Mutating a minibinder against a Gleimia sensory transduction regulator

The target is a bacterial sensory transduction regulator from Gleimia, possibly just one domain of it.

Target sequence: MAKDKDLVYPLSKERLQALFEAEGYKYYVDSDGDLGGFWDFNTFHFVLAGENQELLHILCRSRRVLTMKYLDVVRAKIKEFNAEKIFPTCFYRISDEGLLTVHTQLTYDWEHGVSDSQLEMQLQCAVTTSRQFFEELEAALDA

Starting binder: DLEEFLKKKFKKLKKAFEEFSEDVVIDDEMFKSFFEFLKSNVDDKEEAGELLKKFVKSMVKGGFQ

Folding the sequences together gives this model.
């Protein structure tokens, strides 16, 4: 009954964690209780929000922390990628110390639930597209 | 103990890479996150140390010659 991969039901942290276990993804639980992982040494966080855990934010951060001399390269790559792709949203932040961090974000609203099949597909897509952006970023930084 | 081993190794790696290049920034918060990941997934001290070395190296370009 609950084993039908097309059955739609509410998302939860326990459900997401079970999917990670089933797929063999290595992960940890951070101090805020959010699931975290690493792909290509880039940091991924899976954050549930909303009153019914219906929102999933996949927040990703490049392993590179950059000085401001890379600002133009970072801005150009973000602009290029965002113009070519619907997902993920790419952006940078500048710390109080004047350092750049580069990020991706995907946000899903499953107020009507999600099937196991769809959840698995969207997680794989989110990881793959963010990895692609970080790969292109690294190539641009090295050029 | 694994925690003390990894903390000592991180400090040595960070110092080495930051002394090599002024453009290198090794983020302590990323280490904290990666440390928790290693604790959850790696039991062998030597394996964890090698992964930590790769992690720190991945945060920088050019490394040592």
């Amino acid at each position: 009954m609950a084993k039908d991969k097309d059955l739609v039901y509410p998302l939860s942290k326990e459900r997401l964690q079970a999917l990670f276990e089933a797929e063999g993804y290595k992960y940890y639980v951070d101090s805020d209780g959010d699931l975290g992982g690493f792909w290509d040494f880039n940091t991924f966080h899976f954050v549930l929000a909303g009153e019914n855990q219906e929102l999933l934010h996949i927040l990703c951060r490049s392993r590179r922390v950059l000085t401001m001399k890379y600002l133009d390269v970072v801005r150009a790559k973000i602009k290029e990628f965002n113009a070519e792709k619907i997902f993920p949203t790419c952006f940078y932040r500048i710390s109080d110390e004047g350092l750049l961090t580069v990020h991706t974000q995907l946000t899903y609203d499953w107020e009507h639930g999600v099937s196991d099949s769809q959840l698995e597909m969207q997680l794989q897509c989110a990881v793959t597209t963010s990895r692609q952006f970080f790969e292109e970023l690294e190539a641009a930084l090295d050029a | 103990d694994l925690e003390e081993f990894l903390k000592k190794k991180f400090k040595k790696l960070k110092k080495a890479f930051e002394e090599f290049s002024e453009d290198v920034v090794i983020d302590d918060e990323m280490f904290k996150s990666f440390f928790e990941f290693l604790k959850s997934n790696v039991d062998d001290k030597e394996e964890a140390g090698e992964l930590l070395k790769k992690f720190v190296k991945s945060m920088v370009k050019g490394g040592f010659q």

All structures and binding effects described here were computed, and none was measured.

The first candidate changed the binder by F37M/N41L/K54Y, and predicted binding was badly impaired. Binder Phe37 had rested against the target's Lys26, Tyr27, Tyr28, Gly37 and Phe38, Asn41 had hydrogen-bonded to the target's Tyr27 backbone, and Lys54 had lain against target Phe41. The mutant could not be placed reliably, so its contacts are unknown. The starting binder remained the incumbent.

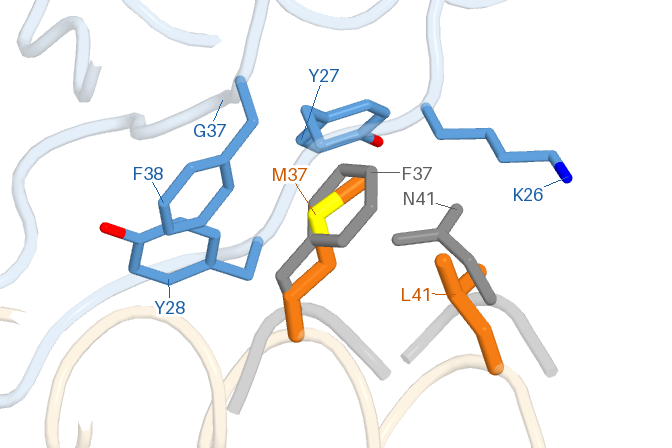
F37M and N41L near target Lys26, Tyr27, Tyr28 and Phe38, with old side chains gray, new ones orange and target residues blue. Only one of the repeated predictions is pictured each time, with dashes for its possible hydrogen bonds; the text counts only contacts that most of the models share.

If tested, F34Y/K54E/M59Y should come out far behind the incumbent. In the binder's second helix, Tyr34 kept the contacts with target Phe38 and Phe41, though its hydroxyl may suit that greasy patch poorly. In the third helix, Glu54 largely let go of target Phe41, and Tyr59 only grazed target Arg63.

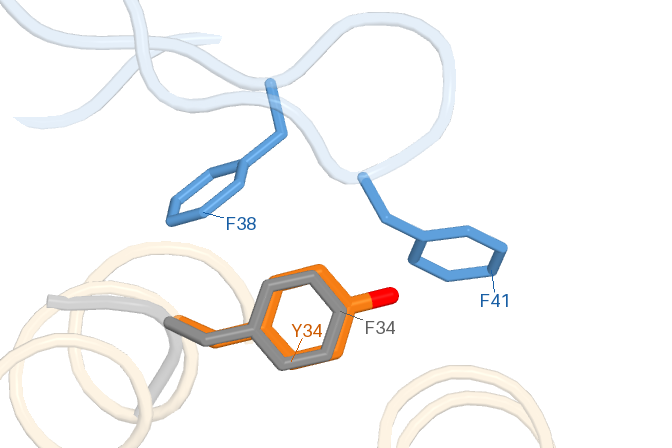
F34Y beside target Phe38 and Phe41.

D27G/L51I/S58Y pushed predicted binding sharply downward. It removed binder Asp27's salt bridge to target Arg61, altered a marginal contact at 51, and put a large ring where little Ser58 had sat against target Phe41 and Arg63. Crowding is plausible, but no dependable bound structure emerged to confirm it.

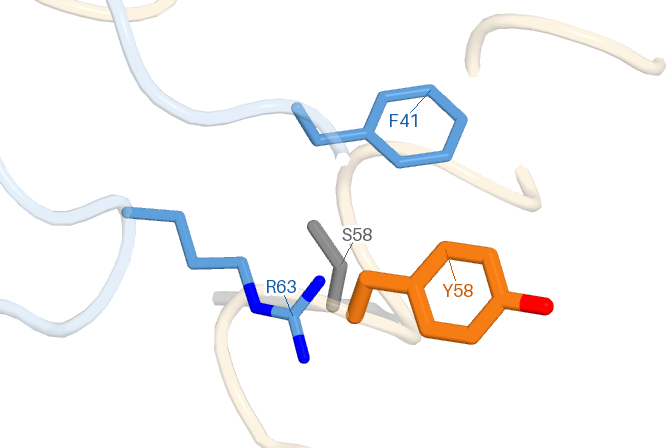
S58Y beside target Phe41 and Arg63.

The binder carrying S33Q/F55L/M59I roughly matched the incumbent in predicted binding. Binder Leu55 kept target Phe41 and traded Phe38 for Arg63, while Gln33 and Ile59 made only glancing contacts. An aromatic ring at 55 therefore seemed dispensable, but the tie left the incumbent in place.

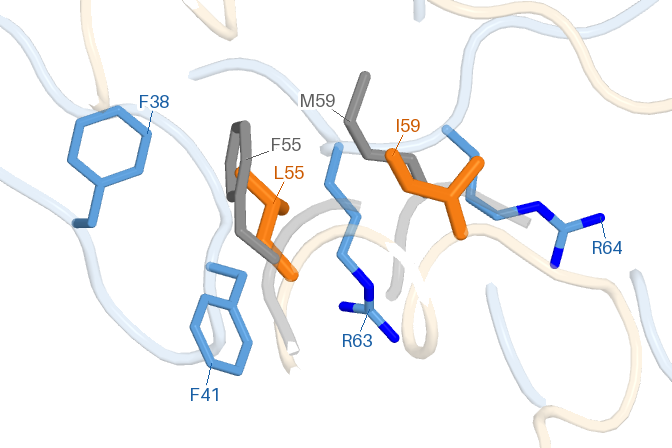
F55L and M59I near target Phe38, Phe41, Arg63 and Arg64.

One would expect N41Y/F55Y/K61Y to bind far more weakly than the incumbent. Binder Tyr41 preserved the hydrogen bond to the target's Tyr27 backbone, and Tyr55 still met both target phenylalanines, perhaps at the cost of burying a hydroxyl. Tyr61 lost target Asp142, and binder Ser40 slipped off target Tyr28.

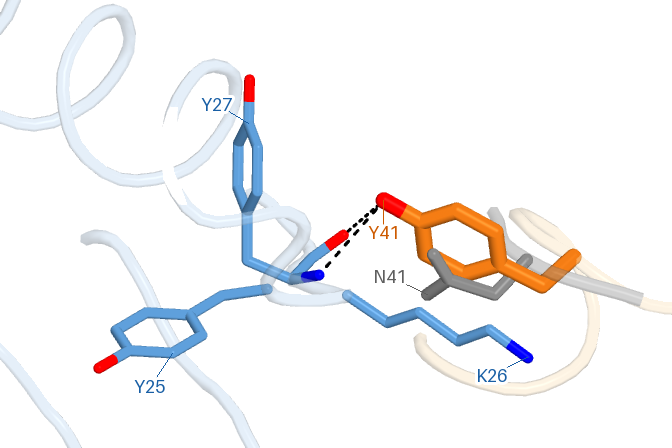
N41Y beside target Tyr25, Lys26 and Tyr27.

Next came F20L/S33D/V42Y, and predicted binding was enhanced. Binder Val42, in a loop, had made no lasting contact, whereas Tyr42 reached target Lys26, plausibly laying its ring along the lysine's hydrocarbon stem. Asp33 brushed target Tyr28, Phe38, Thr43 and His45, and position 20 stayed off the interface. No mutation could be credited alone, and all three entered the new incumbent.

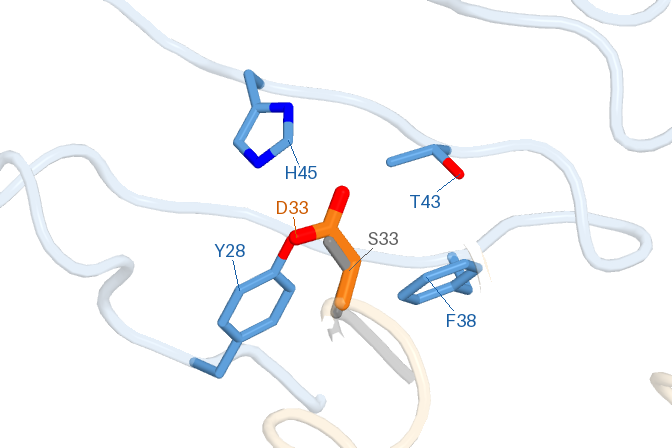
S33D near target Tyr28, Phe38, Thr43 and His45.

F34P/S40Q/F55M should come out about level with that incumbent. Binder Pro34 held target Phe38 but lost Phe41, while Met55 kept both. Gln40 stayed on target Tyr28 and added a hydrogen bond to the target's Val29 backbone, which may have offset the missing ring. None was carried forward.

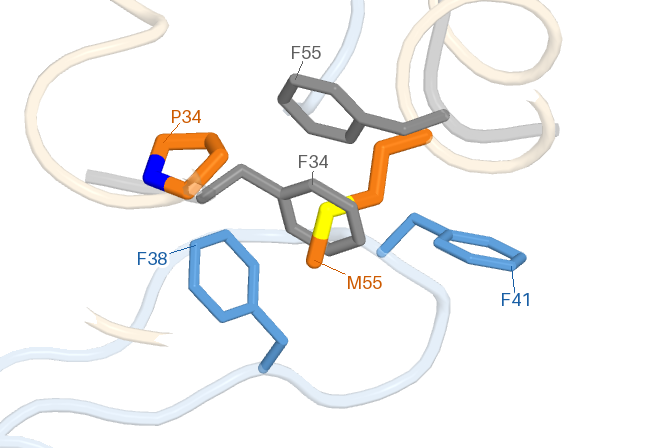
F55M and F34P beside target Phe38 and Phe41.

D33F/F34R/E36D drove predicted binding steeply down. Binder Phe33 gained firmer contact with target Tyr28 and His45, and the shorter Asp36 still reached Tyr28. Arg34, however, lost target Phe41 and brought a charge against target Phe38, a likely penalty on an aromatic surface.

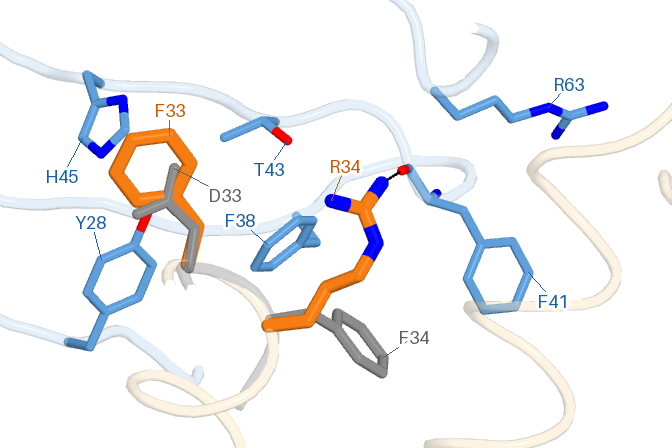
D33F and F34R near target Tyr28, Phe38, Phe41, His45 and Arg63.

With D27N/M59R/K61M, the binder underperformed the incumbent in the predictions. Binder Arg59 gained hydrogen bonds to the backbone of target Phe41 and Arg63, Asn27 settled against target Val65, and Met61 loosened the contact with target Asp142. Removing an acid near target Arg61 and adding a base near target Arg63 may have outweighed the new bonds.

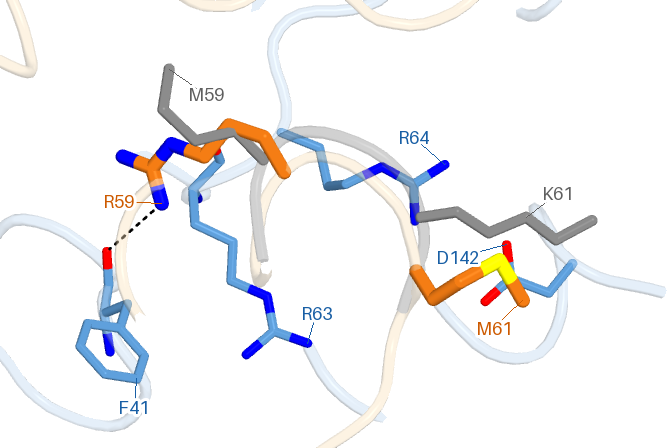
M59R and K61M near target Phe41, Arg63, Arg64 and Asp142.

M30I/Y42I/V60A would be expected to bind more weakly than the incumbent. Binder Met30 had spanned target Arg61 and Arg63, but the shorter, branched Ile30 reached only Arg61. Ile42 kept little of the tyrosine's contact with target Lys26, and position 60 remained peripheral. Lost reach at 30 and 42 was a reasonable explanation.

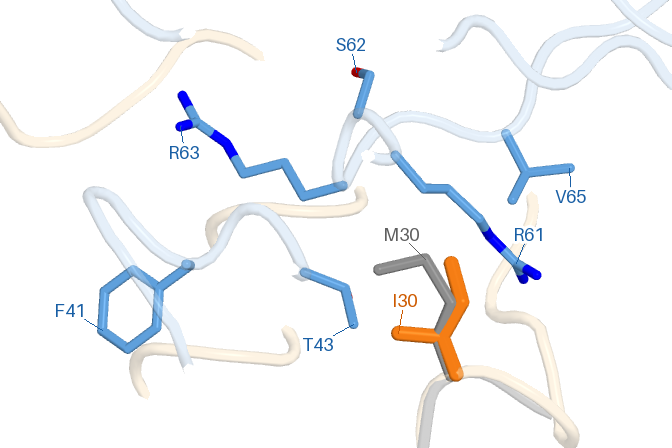
M30I near target Arg61, Ser62, Arg63 and Val65.

The binder was then changed by E19A/S58A/K61G, and predicted binding improved. Binder Ala58 kept serine's contacts with target Phe41 and Arg63, including the hydrogen bond from its own backbone to Arg63. Gly61 gave up target Asp142, Ala19 stayed away from the target, and Met30 picked up target Val65. The contacts did not clearly explain the gain, though alanine generally favors helices. This became the incumbent.

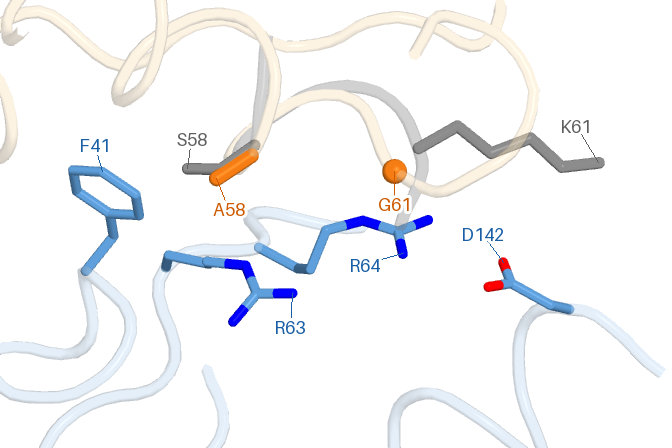
S58A and K61G near target Phe41, Arg63, Arg64 and Asp142.

If tested, F34P/E36N/F55M should fall behind the new incumbent. Binder Pro34 again lost target Phe41, while Asn36 and Met55 preserved their predecessors' contacts. Binder Val25 and Asp27 also came off target Val65, and Met30 off Arg63. The earlier tie with Pro34 and Met55 had included Gln40 on a different background, so any tolerance for that pair seemed to depend on context.

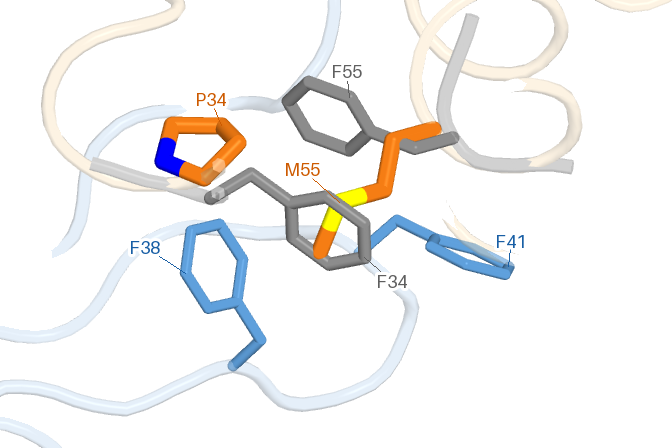
F55M and F34P next to target Phe38 and Phe41.

L51Y/A58D/V60I sent predicted binding a long way down. Binder Tyr51 gained contact with target Phe41, and Ile60 only skimmed target Arg64. Asp58 formed a salt bridge with target Arg63, but the backbone hydrogen bond disappeared. A carboxylate against target Phe41 may have cost more than the ion pair returned.

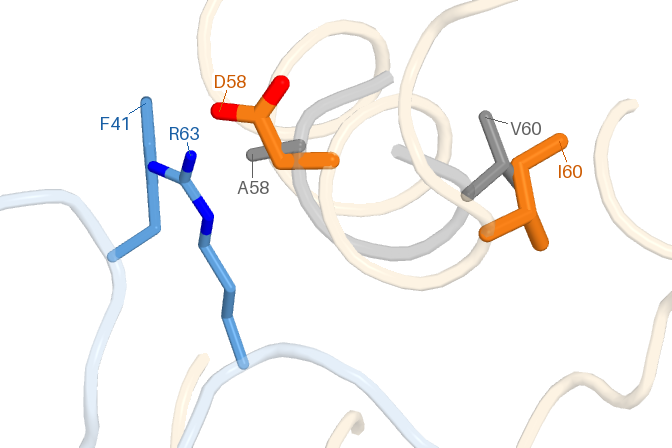
A58D and V60I near target Phe41 and Arg63.

The N41L/K54H/V60L candidate was modelled as a poorer binder than the incumbent. Binder Leu41 still touched target Lys26, but its side chain could not hydrogen-bond to the target's Tyr27 backbone. Binder Phe37 lost Tyr27 and Tyr42 lost Lys26, suggesting that this edge had loosened. His54 kept target Phe41, and Leu60 stayed marginal.

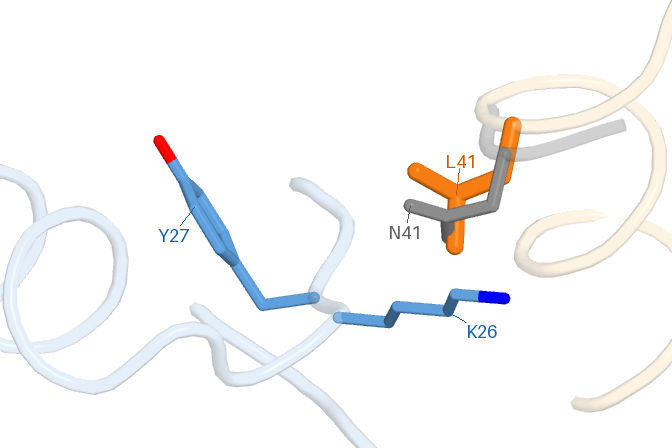
N41L beside target Lys26 and Tyr27.

One would expect D23L/D33E/G61M to hold the target less tightly than the incumbent. In the loop after the binder's first helix, Leu23 still touched target Lys69 but could not form aspartate's salt bridge, the clearest loss. Glu33 and Met61 added only faint contacts with target Arg61 and Arg63, respectively.

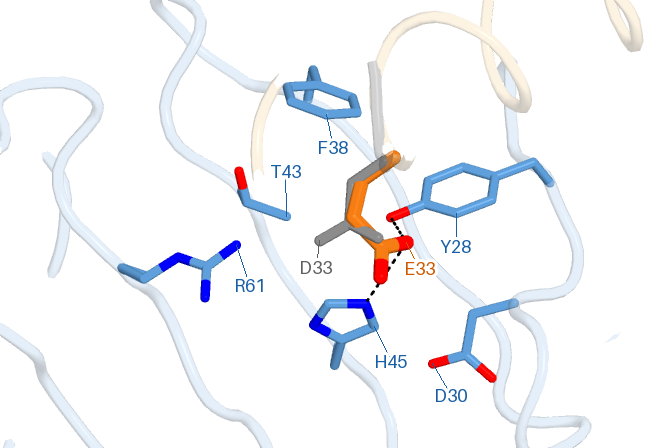
D33E near target Tyr28, Phe38, Thr43, His45 and Arg61.

D23R/F37Y/A58M brought a large impairment in predicted binding. Binder Arg23 put a positive charge near target Lys69, presumably replacing attraction with repulsion. Tyr37 lost target Tyr27, and the bulkier Met58 lost the backbone hydrogen bond to target Arg63. Any of these could have contributed.

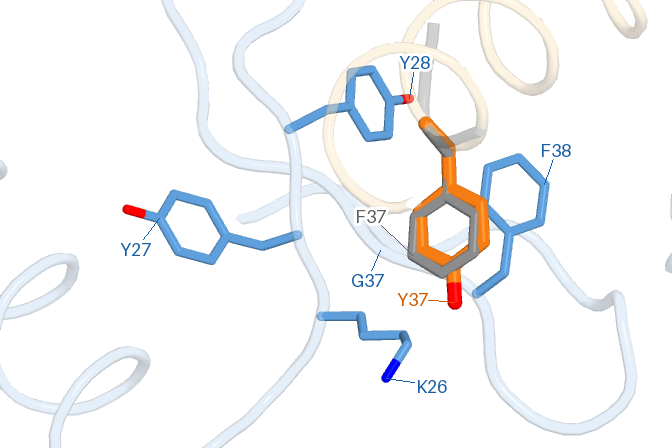
F37Y among target Lys26, Tyr27, Tyr28, Gly37 and Phe38.

The best design overall carried E19A/F20L/S33D/V42Y/S58A/K61G. It was predicted to bind far better than the starting binder, with a confidently modelled interface.

Final binder: DLEEFLKKKFKKLKKAFEALSEDVVIDDEMFKDFFEFLKSNYDDKEEAGELLKKFVKAMVGGGFQ

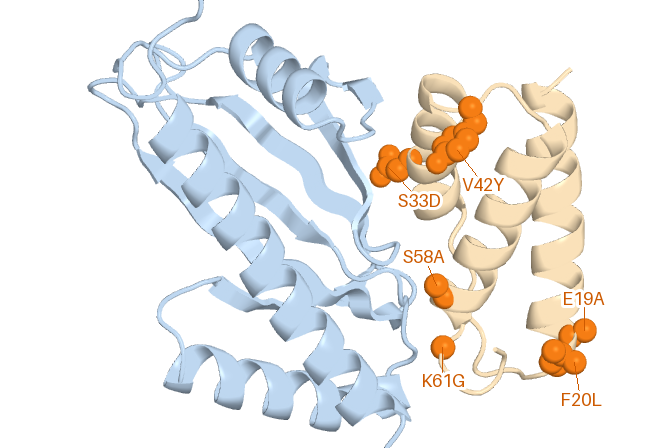
The final complex, with the target pale blue, the binder pale orange and side chains that differ from the start as orange spheres.

Since mutations always came in groups, preferences at single positions are inferences. The predictions favor nonpolar cover for target Phe38 and Phe41, supplied by binder Phe34 and Phe55, with leucine or methionine sometimes tolerated at 55 and Lys54 alongside. Along target Lys26 to Tyr28, they favor binder Phe37, a hydrogen-bonding Asn41 and an aromatic Tyr42, flanked by Glu36 and Ser40.

For the target's basic residues, they favor acids at binder 23 and 27, facing Lys69 and Arg61, with Val25 and the long, flexible Met30 covering target Val65. Binder position 58 appears to need a small side chain such as alanine, leaving its backbone able to bond to target Arg63. The predictions argue against bulk or charge at 58, a positive charge at 23 or 34, and tyrosine in place of the phenylalanines at 34, 37 and 55.